# Nanobody variants against a bacterial large polyvalent protein associated domain

The target is a bacterial large polyvalent protein associated domain-containing protein, possibly just one domain of it.

Target sequence: MSADGKKKYKIRHAAQQVAQRVKEDYPQVKTEIDFETIEAGEDAYVWITVDTPDLIDDVRAAACNYAGDFWEAEDIFIVPRMR

Starting nanobody (both chains are numbered sequentially): QVQLVESGGGLVQPGGSLRLSCAASGSIFGNLFMGWYRQAPGKQRELVAHIGSTGRANYADSVKGRFTISRDNAKNTVYLQMNSLKPEDTAVYYCNESLLPPGKDGRFPPGGYVSWGQGTQVTVSS

Structure prediction before any mutation:
Amino acid sequence: MSADGKKKYKIRHAAQQVAQRVKEDYPQVKTEIDFETIEAGEDAYVWITVDTPDLIDDVRAAACNYAGDFWEAEDIFIVPRMR
Amino acid sequence: QVQLVESGGGLVQPGGSLRLSCAASGSIFGNLFMGWYRQAPGKQRELVAHIGSTGRANYADSVKGRFTISRDNAKNTVYLQMNSLKPEDTAVYYCNESLLPPGKDGRFPPGGYVSWGQGTQVTVSS
């Protein structure tokens, strides 16, 4: 596997881990991973649908904390998006 | 609500040094991202440096080797040591705190939640 292919695999895995951990904390949310609508320098979006508006800020903070861990440890920029 | 207070700005001669400080209060995210931006008259605000909670830092090319960002997580404070100052470093310097790091162009992604300080003037002049 090329270095680029290994990086893309790590990005997919990171996005999946962020989505999974958010769903473990908040089983009611729905997530979708998006590699296509990203801006330059971003690696993936994790779209998070929260049916309970009062929870949106808590879910955003948790998701950003998990995404930030991947940026700090692996230089992978996952961006949680709330909807 | 997060409040950010910058200090340490002033007038300095070319080749001089300044140390900026920025204390954050009211933040539940003191472990996330902090940074310094600057805005010169007639120019857009630009990223100078940012730093994550573990100390990972990034710098604009124009300041690499001359400026050092650091943070004290216990005090929720970020610092910018500015050495070898040049007239082109003259600007208002703004501190920020965010949930996500900025991208390479210095812009924050949507939902990254950025809080800004009021700014401190740095003037490098004879």

Every structure and binding effect described here is a computational prediction, not a measurement.

1. R56K/L99D is a poorer predicted binder than the starting nanobody. In CDR2, lysine keeps the arginine's salt bridge to target D75 and its hydrogen bond to the W71 backbone, but packs against E72 instead of D75. In CDR3, aspartate trades leucine's packing on target R60 for a salt bridge. An exposed ion pair may not repay lost hydrophobic contact, though either replacement could be responsible.

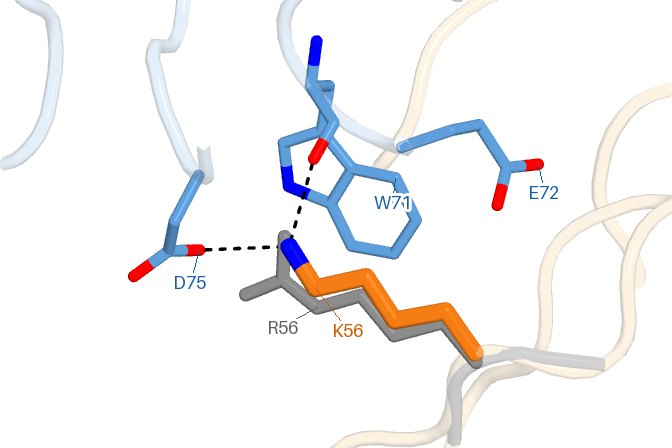
R56K beside target W71, E72 and D75, with the old side chain in gray, the new one in orange and target residues in blue. Dashes in these pictures mark polar contacts in a single prediction; the text goes by what most predictions agree on, which may be fewer bonds.

2. With F29D/F33Q/T54V, the modelled interface deteriorates sharply, and the nanobody has no reliable placement. In the parent sequence, CDR1 residues F29 and F33 cover A61, G68 and W71 on a target helix, while T54 in CDR2 hydrogen-bonds to target E72. The variant removes both aromatic rings and the hydroxyl at once, so their costs cannot be separated.

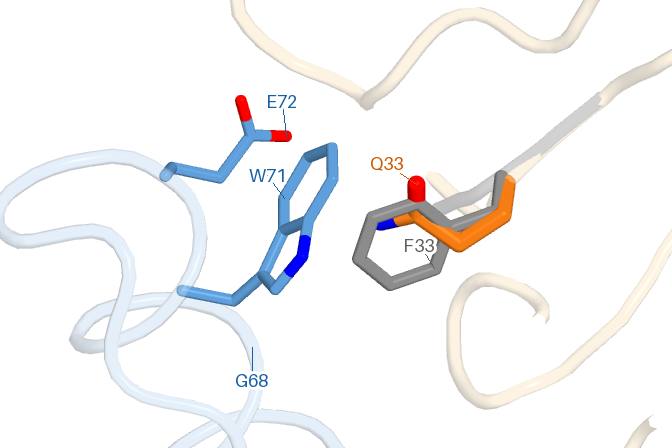
F33Q, overlaid on the parent's pose, with target G68, W71 and E72.

3. S53W/P109E/G111M is computed to be unfavorable. Tryptophan spreads over target G68, D69 and E72 but gives up serine's side-chain hydrogen bond to E72. Methionine adds packing on target R60 and M82. Glutamate, however, loses proline's contact with target F77 and sits near the like-charged E42, while neighboring binder P110 leaves target R81. Repulsion and lost strand contacts plausibly outweigh the gains.

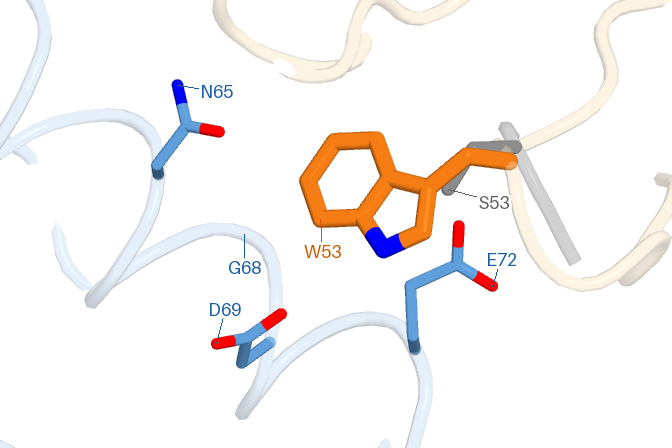
S53W with target N65, G68, D69 and E72.

4. G103R makes the modelled interaction stronger and is carried into the parent sequence. This CDR3 glycine only grazed target F77, whereas arginine reaches an acidic target loop, lying against E39 and forming a salt bridge with E42. A long, positive side chain suits that patch, and as the sole replacement it earns the credit.

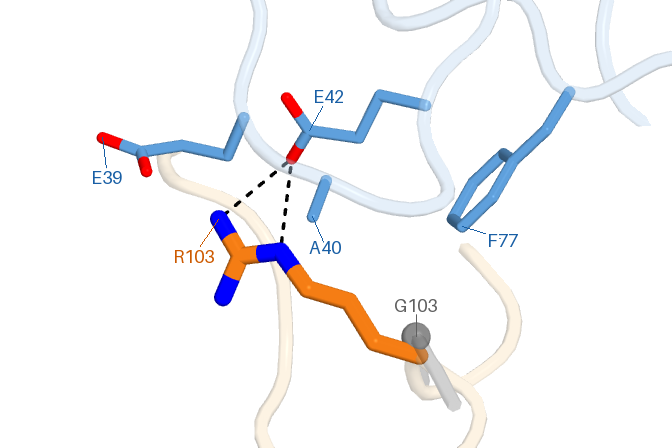
G103R with target E39, A40, E42 and F77.

5. L100K is predicted to be strongly deleterious, leaving no dependable pose. The CDR3 leucine sits against target C64 and P80, a nonpolar spot between helix and strand. Lysine would probably have to bury its charge there without a partner.

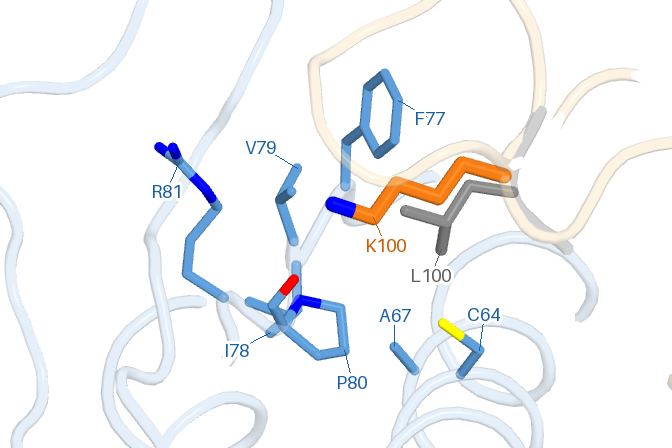
L100K, overlaid on the parent's pose, with target C64, A67 and F77 through R81.

6. The modelled interface improves with G30R/G112S, and both replacements join the parent sequence. Neither position, in CDR1 and CDR3 respectively, touches the target consistently before or after. The gain appears at binder Y113, which now hydrogen-bonds to target D57 and R60 and packs on R60. Replacing flexible glycines may settle the loops, but which one matters is unresolved.

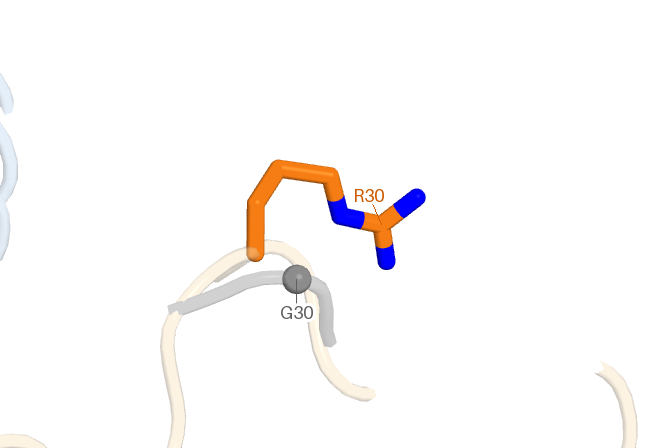
G30R, with no target residue near enough to draw.

7. N31I/N58D/F108Y is a better predicted binder and becomes the parent sequence. Isoleucine abandons the asparagine's hydrogen bond to target N65, but binder R30 takes up that partner. Binder F29 and L32 gain packing on target D57 and C64, respectively, while F33 leaves target G68. Binder position 58 in CDR2 still only brushes target W71, and position 108 in CDR3 makes no lasting contact. The benefit may come from CDR1 reseating on the helix, though no replacement is isolated.

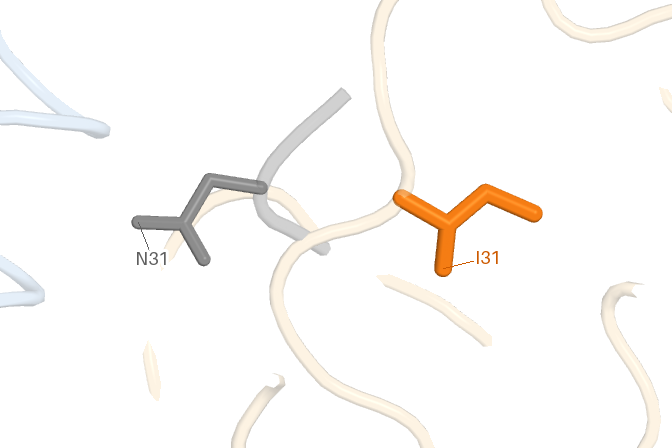
N31I, with the earlier binder overlaid on the new pose and no target residue near enough to draw.

8. R30W/L32I/D58G is a much poorer predicted binder. Tryptophan drops the hydrogen bond to target N65 and lies on D57 and A61, exactly the contacts that binder F29 loses. Isoleucine keeps leucine's contacts with target C64 and N65, and glycine loses only a faint touch on W71. The new ring seems to displace an existing one, at the price of a polar contact.

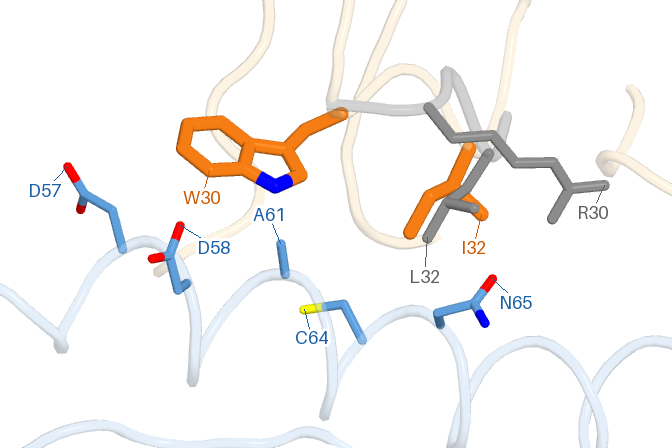
L32I and R30W with target D57, D58, A61, C64 and N65.

9. For T54V/P102F, the modelled interaction gets much weaker. Valine matches threonine's shape and retains its packing and backbone hydrogen bond to target E72, but has no hydroxyl to offer the carboxylate. Phenylalanine in CDR3 merely skims target F77, as proline did. New contacts from binder G55 to target E72 and binder D58 to target W71 do not compensate. The missing hydroxyl is a likely cost, and losing proline's rigidity may be another.

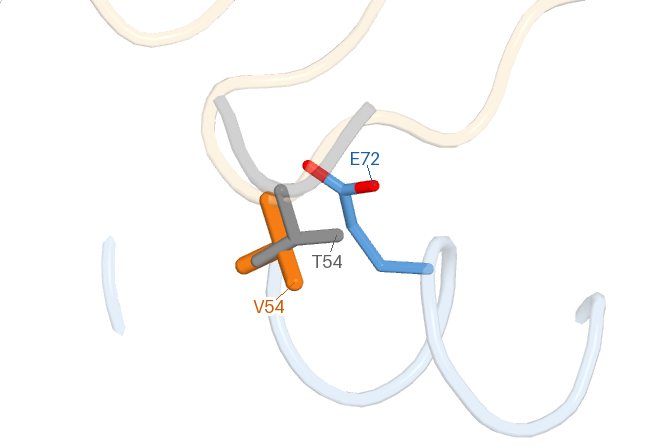
T54V beside target E72.

10. R30S/F33N/T54W is computed to be highly unfavorable, and its position on the target is uncertain. Serine is probably too short to copy R30's hydrogen bond to target N65, asparagine lacks F33's ring for packing on target W71, and tryptophan puts bulk where a small hydroxyl met target E72. Any of these could explain the result.

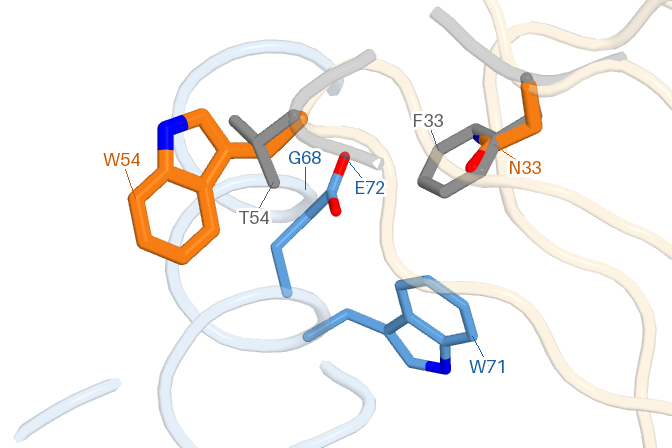
T54W and F33N, overlaid on the parent's pose, with target G68, W71 and E72.

11. G52D/P101V causes the modelled interface to deteriorate severely, with no trustworthy pose. G52 in CDR2 lies at the edge of target W71 and E72, where aspartate could bring both crowding and repulsion. P101 in CDR3 rests against the target aromatics W71 and F77, and valine may reproduce neither its ring shape nor its backbone constraint.

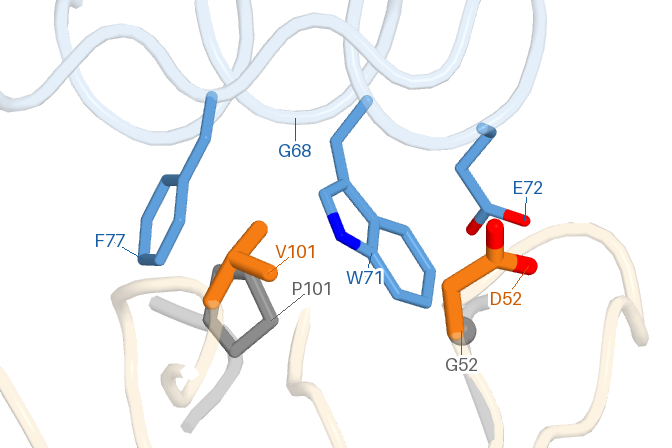
P101V and G52D, overlaid on the parent's pose, with target G68, W71, E72 and F77.

12. G55N is predicted to be deleterious. Both residues make only marginal contact with target E72, so the contacts do not explain the result. Glycine may simply suit this part of the CDR2 backbone better.

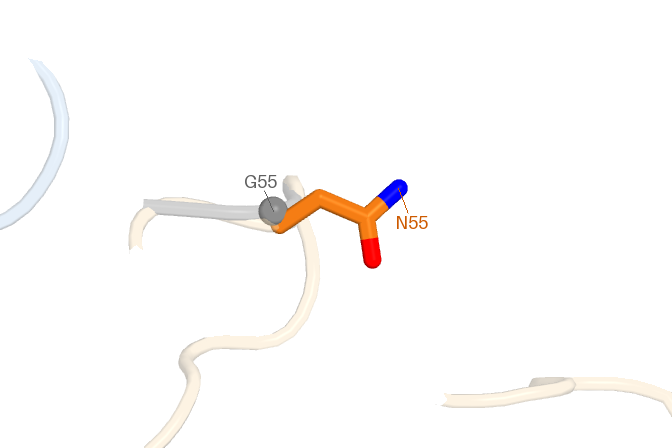
G55N, with no target residue near enough to draw.

13. L100F yields a far poorer predicted binder. Phenylalanine keeps the contacts with target C64 and P80 and even adds V79. Since both this ring and the earlier lysine fare badly, the site appears to need leucine's particular size and shape as well as its hydrophobicity.

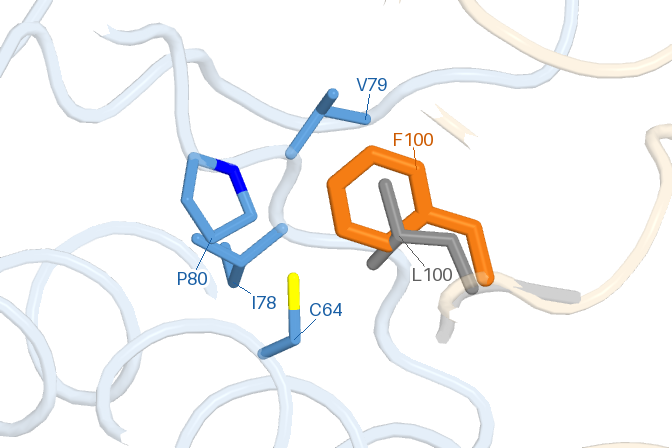
L100F with target C64, I78, V79 and P80.

14. L32F/F33L/G52L is predicted to be very deleterious, and no convincing complex emerges. The variant enlarges the side chain on target C64 and N65, shrinks the one on W71, and inserts a leucine beside W71 and E72. All the new residues are hydrophobic, which suggests a problem of fit.

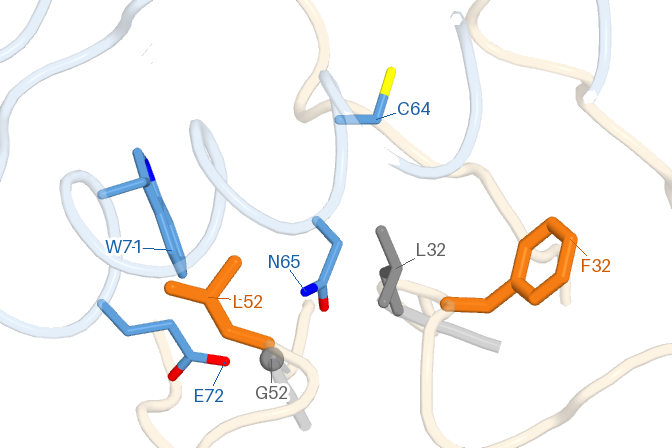
G52L and L32F, overlaid on the parent's pose, with target C64, N65, W71 and E72.

15. S53T/L99G/Y113W is predicted to be roughly neutral, and the parent sequence stays. Threonine adds a side-chain hydrogen bond to target E72, while binder R56 loses its backbone bond there. Glycine surrenders most of leucine's contact with target R60 and C64. Tryptophan covers those residues and A61, but forfeits tyrosine's hydrogen bonds to target D57 and R60. The larger ring may fill the space leucine vacates, helped by extra packing from binder F33 and L100.

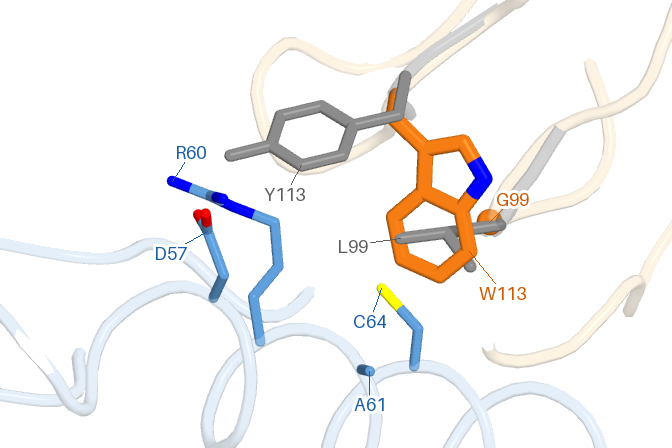
Y113W and L99G with target D57, R60, A61 and C64.

16. With F33N/R56K/P101M, the modelled interaction becomes far weaker and the pose unreliable. All three original residues pack on target W71. Lysine preserves R56's charge, but the rings of F33 and P101 give way to a small amide and a flexible chain, probably disrupting the enclosure around that tryptophan.

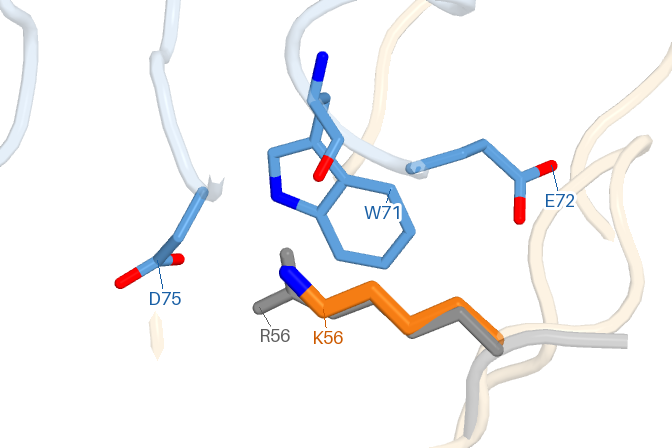
R56K, overlaid on the parent's pose, with target W71, E72 and D75.

17. F33P/P101L/R103S is computed to be strongly unfavorable, with no well-defined placement. It again alters two partners of target W71, and proline may distort the backbone at the end of CDR1. Serine also cannot supply R103's salt bridge to target E42.

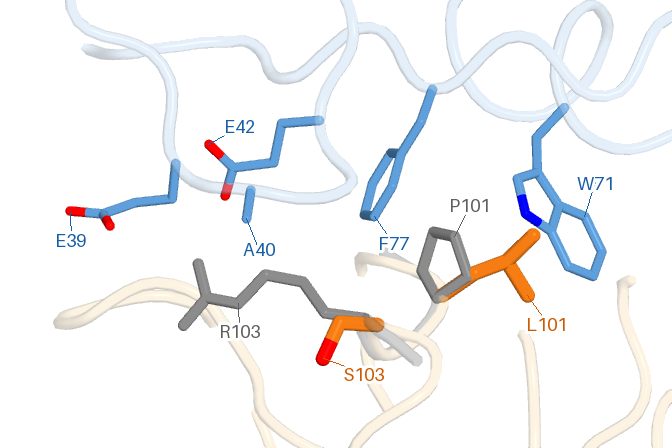
P101L and R103S, overlaid on the parent's pose, with target E39, A40, E42, W71 and F77.

18. The modelled interface deteriorates with F33Y/L99I. Tyrosine still packs on target W71, and isoleucine on R60 and C64. The losses lie elsewhere: binder L32 leaves target N65, R56 loses its backbone bond to target E72, and Y113 stops packing on target D57. Even conservative replacements here seem able to shift their neighbors.

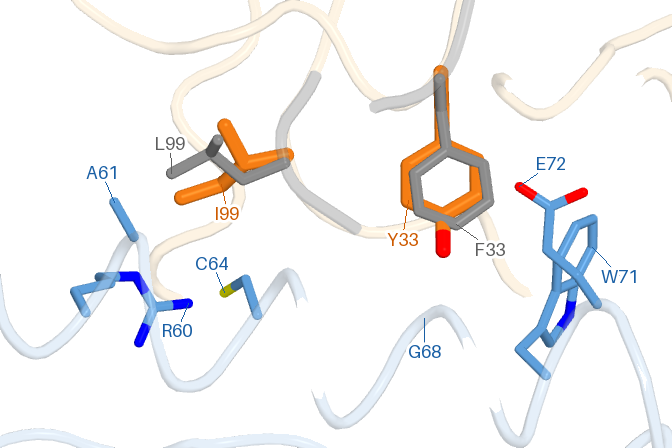
L99I and F33Y with target R60, A61, C64, G68, W71 and E72.

19. G55I/L99V is a poorer predicted binder. Isoleucine, like glycine, scarcely meets target E72. The shorter valine holds target C64 but loses R60, and binder Y113 again loses its packing on target D57. Thinner coverage of the helix and the loss of the CDR2 glycine may both contribute.

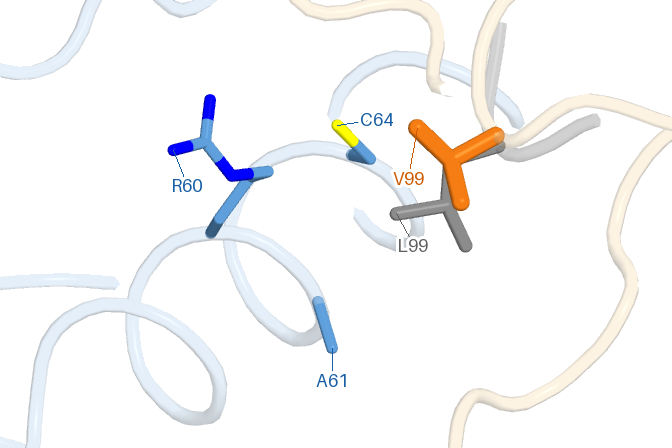
L99V with target R60, A61 and C64.

The best design overall is variant 7, which carries G30R/N31I/N58D/G103R/F108Y/G112S. It is a far better predicted binder than the starting nanobody, with a confidently modelled interface.

Final sequence: QVQLVESGGGLVQPGGSLRLSCAASGSIFRILFMGWYRQAPGKQRELVAHIGSTGRADYADSVKGRFTISRDNAKNTVYLQMNSLKPEDTAVYYCNESLLPPRKDGRYPPGSYVSWGQGTQVTVSS

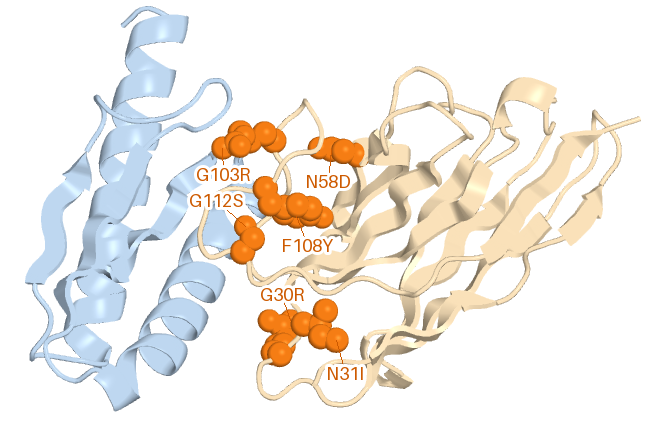
The whole final complex, with the target in pale blue, the binder in pale orange and side chains that differ from the start as orange spheres.

The predictions favor a closely fitted nonpolar center over the target's C64, W71, F77 and P80. Binder L100 has the clearest support, since both a charged and an aromatic replacement fare much worse on their own. Binder F33 and P101, together with H50, surround target W71, and the favored designs keep an aromatic ring at 33 and proline at 101, although these were only changed alongside other positions. Binder F29, L32 and L99 cover the target helix, while P109 and P110 lie along the strand. L99 looks negotiable, since glycine is tolerated in a variant that also carries Y113W.

Around that center, the predictions favor polar partners for a largely acidic rim. Binder R103 pairs with target E42 and R56 with target D75, the T54 hydroxyl and S53 backbone serve target E72, R30 bonds to target N65, and Y113 bridges target D57 and R60. They favor keeping glycine at binder position 55 and, less certainly, at 52. The changes to avoid are charge or an aromatic ring at binder position 100 and, on the evidence of combined replacements, acidic side chains near target E42 or E72, loss of the hydroxyl at 54, and bulky additions that displace existing contacts.